Fitting a nanobody to a helical face of a DUF2247 protein

The chemical problem at this site is how to cover a greasy surface with polar groups scattered through it. Our target, a DUF2247 domain-containing protein from Bacillaceae, presents helices on which phenylalanine, tyrosine, methionine and leucine sit among lysines and glutamines. A binder has to shield the hydrophobic side chains from water while leaving their polar neighbors with partners.

Here is the target: MNQGAVVWQFEKRKWRFGILAYLKMKHLDDFGELLNKVTEVYADFNYPEDMNSLINYLPPKDGYNPSQYSKDENLVRLINIFNDFLNKEQQNLQNDMTL

And here is the starting nanobody: QVQLVESGGGLVQPGGSLRLSCAASRSTFRILLMGWYRQAPGKERESVASHTSVGSTNYADSVKGRFTISRDNAKNTVYLQMNSLKPEDTAVYYCTTILDGTDRPSWGQGTQVTVSS

The two are predicted to dock like this:
Amino acid sequence: MNQGAVVWQFEKRKWRFGILAYLKMKHLDDFGELLNKVTEVYADFNYPEDMNSLINYLPPKDGYNPSQYSKDENLVRLINIFNDFLNKEQQNLQNDMTL
Amino acid sequence: QVQLVESGGGLVQPGGSLRLSCAASRSTFRILLMGWYRQAPGKERESVASHTSVGSTNYADSVKGRFTISRDNAKNTVYLQMNSLKPEDTAVYYCTTILDGTDRPSWGQGTQVTVSS
Repeated sequence: MNQGAVVWQFEKRKWRFGILAYLKMKHLDDFGELLNKVTEVYADFNYPEDMNSLINYLPPKDGYNPSQYSKDENLVRLINIFNDFLNKEQQNLQNDMTL
Repeated sequence: QVQLVESGGGLVQPGGSLRLSCAASRSTFRILLMGWYRQAPGKERESVASHTSVGSTNYADSVKGRFTISRDNAKNTVYLQMNSLKPEDTAVYYCTTILDGTDRPSWGQGTQVTVSS
């Protein structure tokens, strides 16, 4: 792996994390708008695979069936995945080294 | 669980500058983000600026180029440098944190900023 490419990816991930955390701060009371903005970030960052589970138009990979739940239940599920994603990404970025 | 103490508000003329400070108490939870909201009379609270645990910063469009958020890790303190202040910047400014794994930010008591001639 090229060291320059690793540094570039790390800074790109930090930038993405900052945007997503700010969106959470900005849209605390509107989960629908928050998830719409997260989908925009997904597109802006060229559809990164680690965000696929956050995206409401993509099929879930864990056997979850959205047609069995209400719109609000599906929304809350995605918000929980988003919060978990932010938590993991923070840990990864704080601990991640070029090693 | 986190205590937040704001300072640095006051009265200033248009075009002036202020520096707000927010010291966070120690917490057993990791802080994902420290930032600033503001609320003007009769208006909804709006986000102003954020500084994440990994050093990323973000700003509302209305303050970009005029406001700068920074952090002193040794003091666990975040600052908001406000330059080129305008009357529409008049508000109570609240320091906020988002802790790892929480749905809601913690809030400080707020500090008044008034920009008038």

I number residues sequentially along each chain, without an antibody numbering scheme. Every structure and effect I describe is a computed prediction, and none has been tested at the bench.

At the start, the nanobody's CDR1 and CDR2 loops meet the target's Phe17, while CDR2 and the framework surround the target's Tyr22. CDR3 lies against Lys24, Met25 and Leu28 of the target. Each candidate is made from the best design so far and compared with it, and every change is in the binder.

We begin in CDR2 with S50N and S56A. Ser50 rests against the target's Tyr22, and Ser56 hydrogen-bonds to the backbone of its Lys14. From what the model says, the pair likely diminishes binding a great deal, and no reliable pose emerges. Asparagine may crowd the tyrosine, and alanine has no hydroxyl to offer, but either change could be responsible.

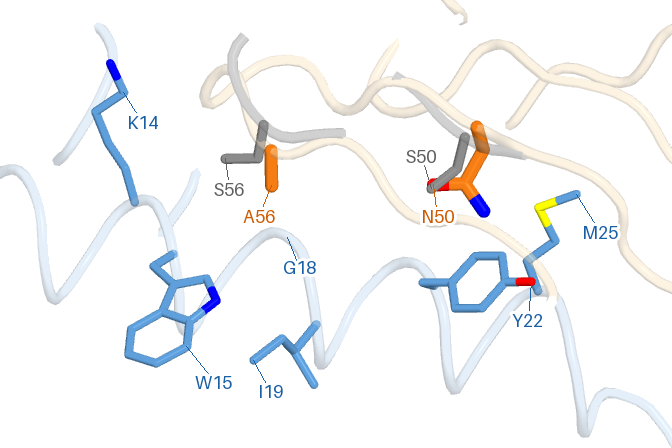
S50N and S56A are overlaid on the earlier pose near target Tyr22 and Lys14, with old side chains gray, new ones orange and target residues blue. These views use one predicted model apiece and draw its polar contacts as dashes; the discussion ignores those that don't recur across predictions.

Next come S53E and D100Y. Ser53 in CDR2 hydrogen-bonds to the target's Gln90, and Asp100 in CDR3 leans on its Asn87. Scoring this candidate suggests much poorer binding, with no dependable placement on the target. Both changes add bulk beside the same helix, which may have no room for it, though I cannot separate their effects.

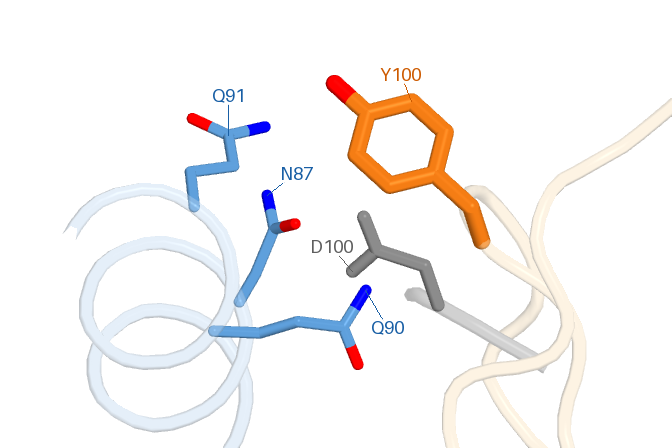
D100Y is overlaid on the earlier pose beside target Asn87, Gln90 and Gln91.

Now take S50V alone, replacing the serine that lies against the target's Tyr22. My guess from the model is that it greatly weakens binding, and the complex cannot be placed with confidence. Valine might seem a natural partner for an aromatic ring. I infer that its branched side chain is too bulky here, or that the serine hydroxyl is missed.

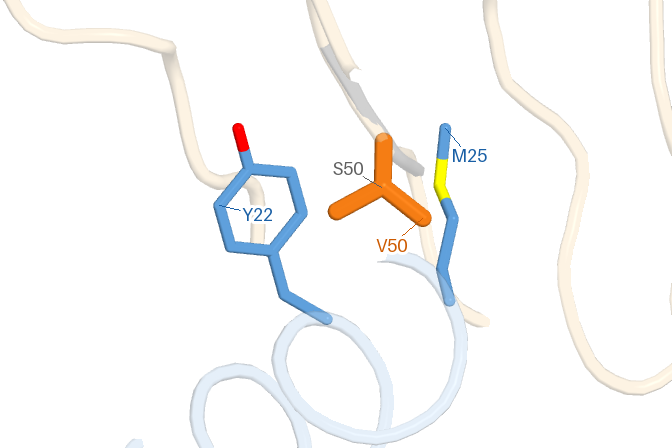
S50V is overlaid on the earlier pose beside target Tyr22 and Met25.

Another candidate combines G35Y and S53K. Gly35, at the end of CDR1, grazes the target's Met25, while Ser53 bonds to its Gln90. This variant is predicted to bind far worse, and its pose is uncertain. A tyrosine ring could fill space that the methionine needs, and lysine is a long substitute for a short hydrogen-bonding group. Either might be enough.

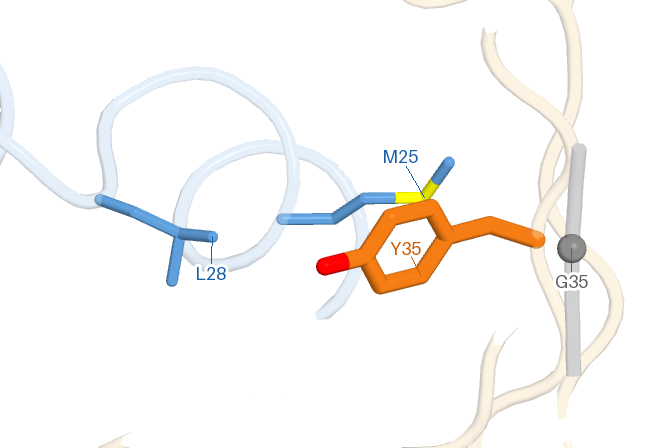
G35Y is overlaid on the earlier pose near target Met25 and Leu28.

Consider T28S with D103V. Thr28 in CDR1 has no lasting contact with the target, and Asp103 in CDR3 hydrogen-bonds to the target's Asn83. From what the model says, the pair likely enhances binding, so it becomes the best design so far. Ser28 still makes no steady contact, and Val103 only brushes the target's Lys24 and Asn83. Shedding a charge that is costly to bury might outweigh the lost hydrogen bond, but the contacts do not explain the gain or assign it to one change.

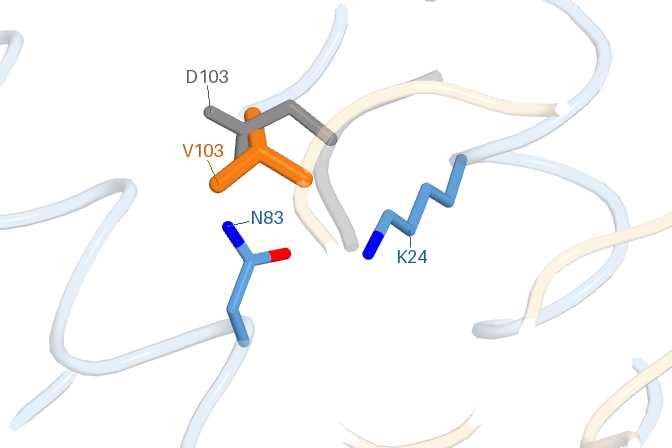
D103V is shown with target Lys24 and Asn83.

Carrying both changes forward, we try S50R, again at the serine beside the target's Tyr22. Scoring it suggests far poorer binding, and the model finds no convincing arrangement. Arginine can stack on aromatic rings, but it needs room and a way to satisfy its charge. As with valine, the likely trouble is a larger group in a tight space.

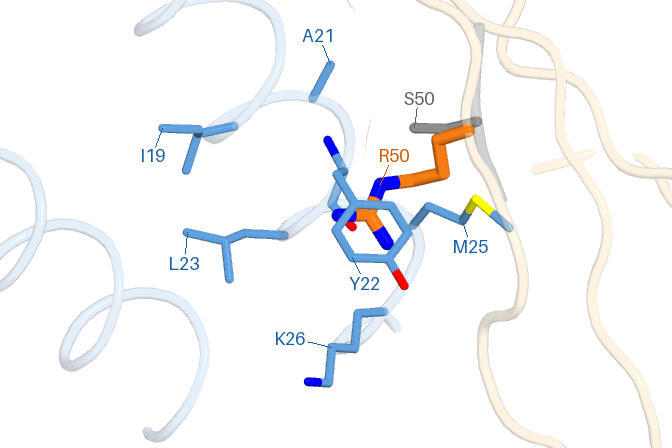
S50R is overlaid on the earlier pose among target Ala21, Tyr22, Met25 and Lys26.

Y59F removes the hydroxyl from a CDR2 tyrosine that only skims the target's Tyr22. My guess from the prediction is that this weakens binding. Phe59 keeps the same faint contact, so the interface offers no clear explanation. The hydroxyl may help support the nanobody's own structure.

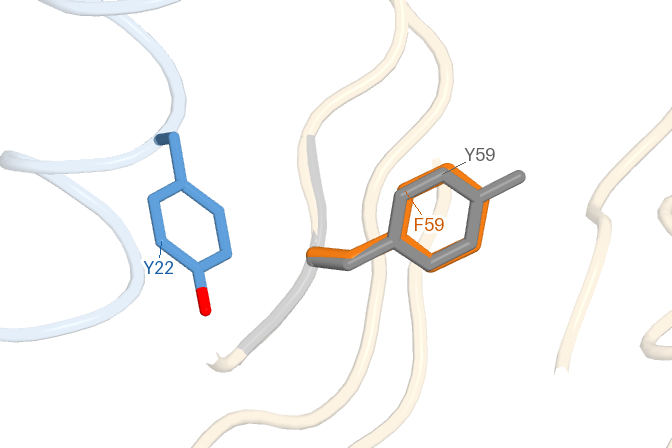
Y59F is shown beside target Tyr22.

We turn to L33A and V54I. Leu33 in CDR1 covers the target's Ala21 and Met25, and Val54 in CDR2 nestles against its Phe17, Leu93 and Met97. The variant is expected to bind much worse, with no trustworthy pose. Alanine could leave a hollow in one hydrophobic patch, while isoleucine could overfill the other. This pairing cannot tell us which matters more.

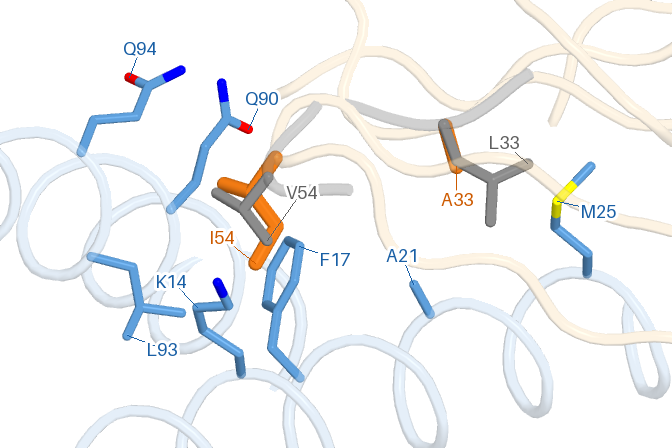
V54I and L33A are shown with target Phe17, Ala21, Met25 and Leu93.

T102P alters a CDR3 threonine whose backbone hydrogen-bonds to the target's Lys24. From what the model says, it likely has little effect on binding, and we keep threonine for now. Pro102 makes no steady contact with the target. Perhaps proline's stiffening of the loop offsets the lost bond, or perhaps that bond contributes little.

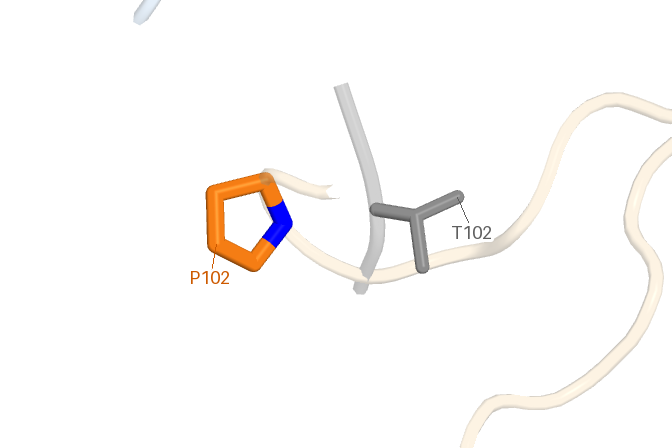
T102P is shown, with no target residue close enough to draw.

Now S53E appears by itself, at the serine that bonds to the target's Gln90. Scoring it suggests much poorer binding, without a credible pose. This change is therefore sufficient to sink the earlier pairing, which leaves D100Y unjudged. Since the candidate with oppositely charged lysine also fared badly, I suspect this position needs a short, neutral hydrogen-bonding group.

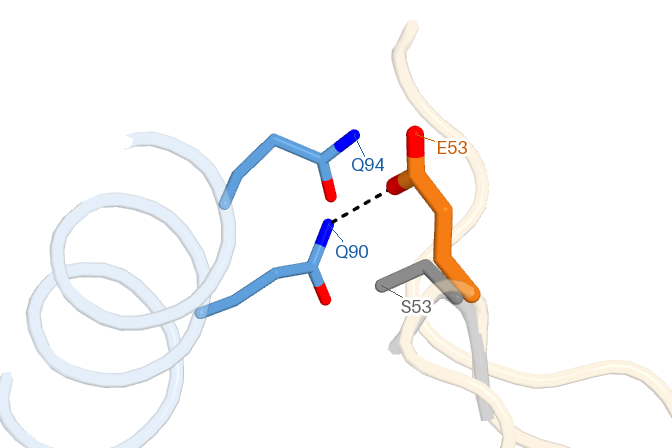
S53E is shown with target Gln90 and Gln94.

The next candidate joins R30K and S50I. Arg30 in CDR1 lightly touches the target's Gln90, Gln91 and Gln94, and Ser50 sits against its Tyr22. My guess, following the model, is that binding weakens sharply, and no pose is well supported. Lysine preserves the charge, whereas isoleucine extends the branched shape already tried with valine. That makes position 50 the likelier cause, although R30K is not cleared.

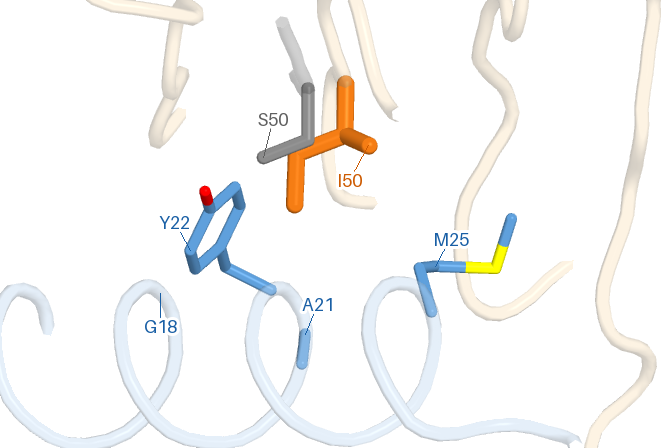
S50I is shown among target Gly18, Ala21, Tyr22 and Met25.

G101N adds a side chain to a CDR3 glycine that just reaches the target's Asn87. In the prediction, this variant probably binds worse. Asn101 now grazes the target's Lys24, and the neighboring Asp100 loses its packing against Asn87. Glycine allows backbone angles that other residues find costly, so replacing it may reshape the loop.

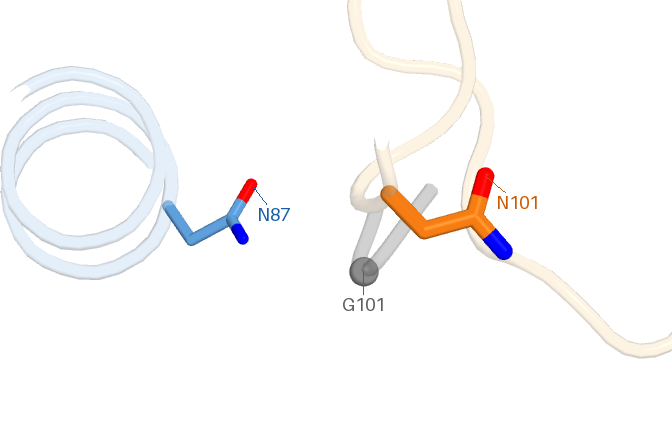
G101N is shown near target Asn87.

Then we have L32R and D100V. Leu32 in CDR1 lies against the target's Phe17, Leu86 and Gln90, and Asp100 against its Asn87. From what the model says, these changes likely diminish binding severely, leaving the pose unresolved. Arginine would push a charge into a largely hydrophobic patch, and valine removes a polar group beside the target's amides. Both are plausible costs, and neither is isolated.

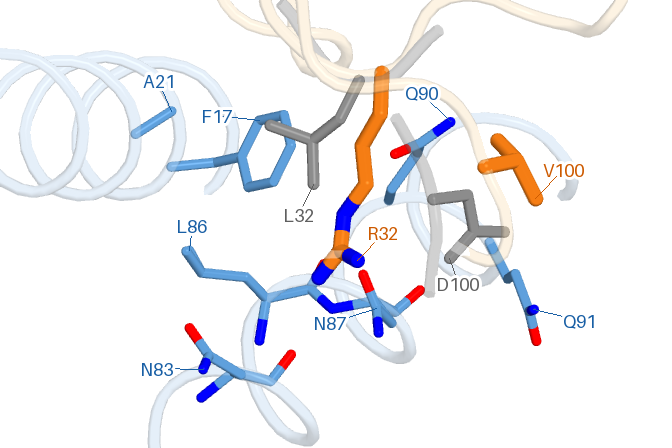
L32R and D100V are overlaid on the earlier pose near target Phe17, Leu86, Asn87 and Gln90.

L32V and L33I act on adjacent CDR1 leucines, the first touching the target's Phe17, Leu86 and Gln90, the second its Ala21 and Met25. Scoring them suggests far poorer binding, again without a reliable pose. Both replacements remain hydrophobic, but they branch closer to the backbone, and valine is shorter. I infer that shape matters at one or both positions, beyond simple greasiness.

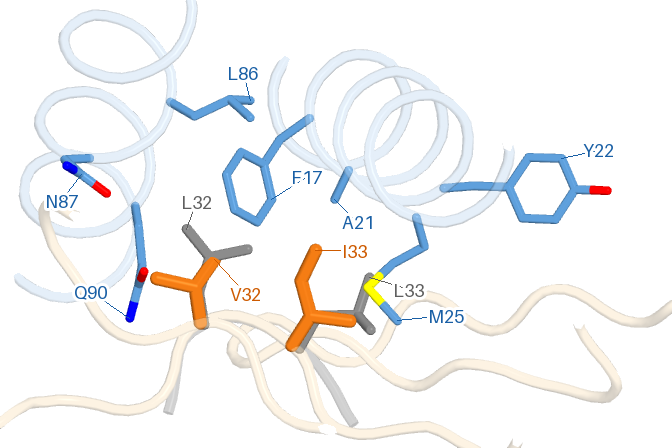
L32V and L33I are shown with target Phe17, Ala21, Met25 and Leu86.

S50L and Y59F change two CDR2 residues by the target's Tyr22, the serine packed against it and the tyrosine only just in reach. My guess from the model is that they weaken binding greatly, and the placement is doubtful. Y59F alone carried a smaller predicted penalty, so leucine probably adds to it. That fits the other enlargements tried at position 50.

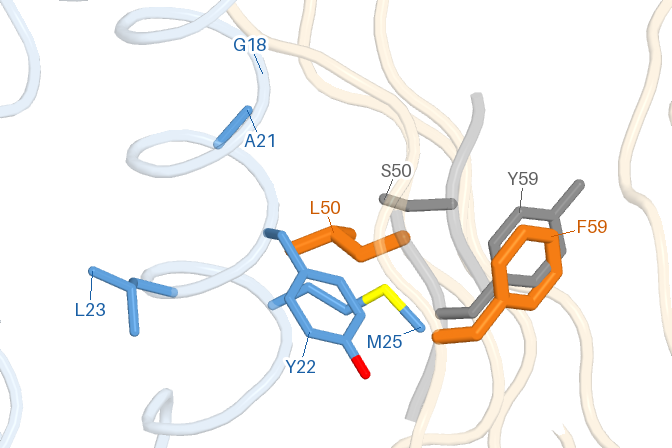
S50L and Y59F are overlaid on the earlier pose near target Ala21, Tyr22 and Met25.

T102A trims the CDR3 threonine whose backbone bonds to the target's Lys24. This variant is predicted to bind better, and it becomes the best design so far. Ala102 retains the backbone hydrogen bond, so the contacts alone do not explain the gain. Taken with proline, the result suggests that the threonine side chain is dispensable, and that alanine may ease the loop's fit while preserving the bond.

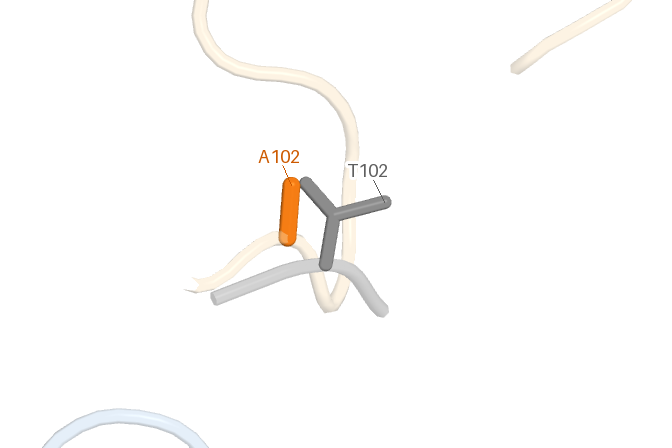
T102A is shown, with no target residue near enough to draw.

With Ala102 in place, we try I31N and R104H. Ile31 in CDR1 makes glancing contact with the target's Gln90, and Arg104 in CDR3 forms a salt bridge with its Asp29. From what the model says, the pair likely enhances binding, and both changes are kept. Asn31 hydrogen-bonds through its backbone to Gln90, while His104 has no steady contact. Elsewhere, the binder's Leu32 gains packing on the target's Ala21, and its Asp100 gains a hydrogen bond to Gln90. A small resettling of the loops may repay the lost salt bridge, though neither change can take the credit alone.

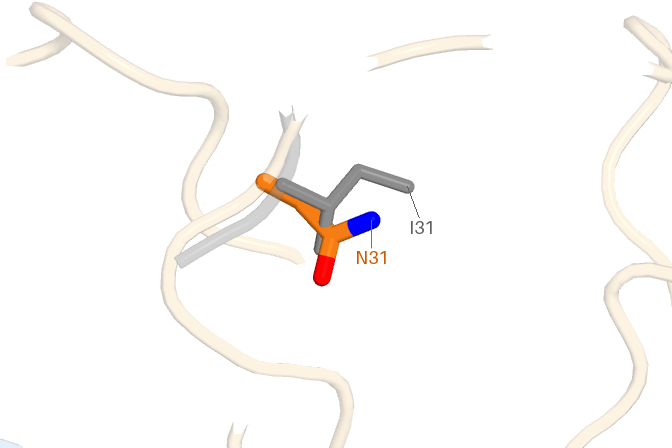
I31N is shown, with no target residue lying close enough to draw.

That candidate is the best overall, carrying T28S, I31N, T102A, D103V and R104H. It is predicted to bind far better than the starting nanobody, with moderate confidence in the modelled interface.

Its sequence is: QVQLVESGGGLVQPGGSLRLSCAASRSSFRNLLMGWYRQAPGKERESVASHTSVGSTNYADSVKGRFTISRDNAKNTVYLQMNSLKPEDTAVYYCTTILDGAVHPSWGQGTQVTVSS

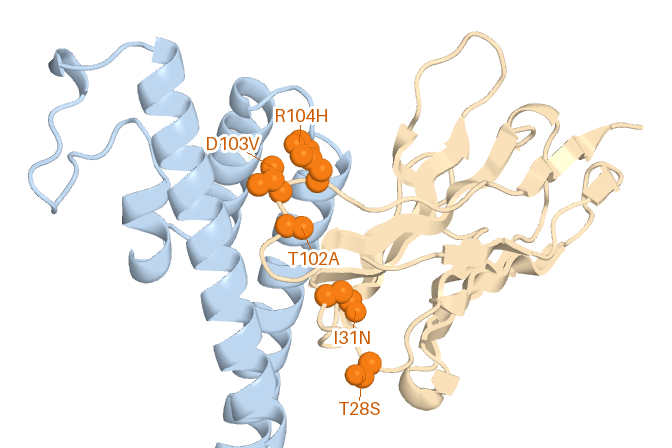
The whole final complex is shown with the target pale blue, the binder pale orange and the changed side chains as orange spheres.

So what does this target want? The predictions favor keeping the binder's hydrophobic core of contacts: Leu32 and Val54 on the target's Phe17, and Leu33, Tyr37 and Ile98 around its Met25. They favor polar partners for the target's Tyr22, supplied by Ser47 and the backbone of Ala60, and for its Gln90, supplied by Ser53, Asp100 and the backbone of Asn31. The binder's Ser56 bonds to the backbone of the target's Lys14, and its Arg45 pairs with the target's Asp29. Many of these positions were never varied alone, so their support comes mainly from the modelled structure.

In CDR3, the predictions favor glycine at 101 and alanine at 102, whose backbone reaches the target's Lys24. They weigh against larger side chains at Ser50, long charged ones at Ser53, removing the hydroxyl of Tyr59, and reshaping both CDR1 leucines together. The favored binder keeps small residues where it presses close to the helices and finds its gains around the edges of that fit.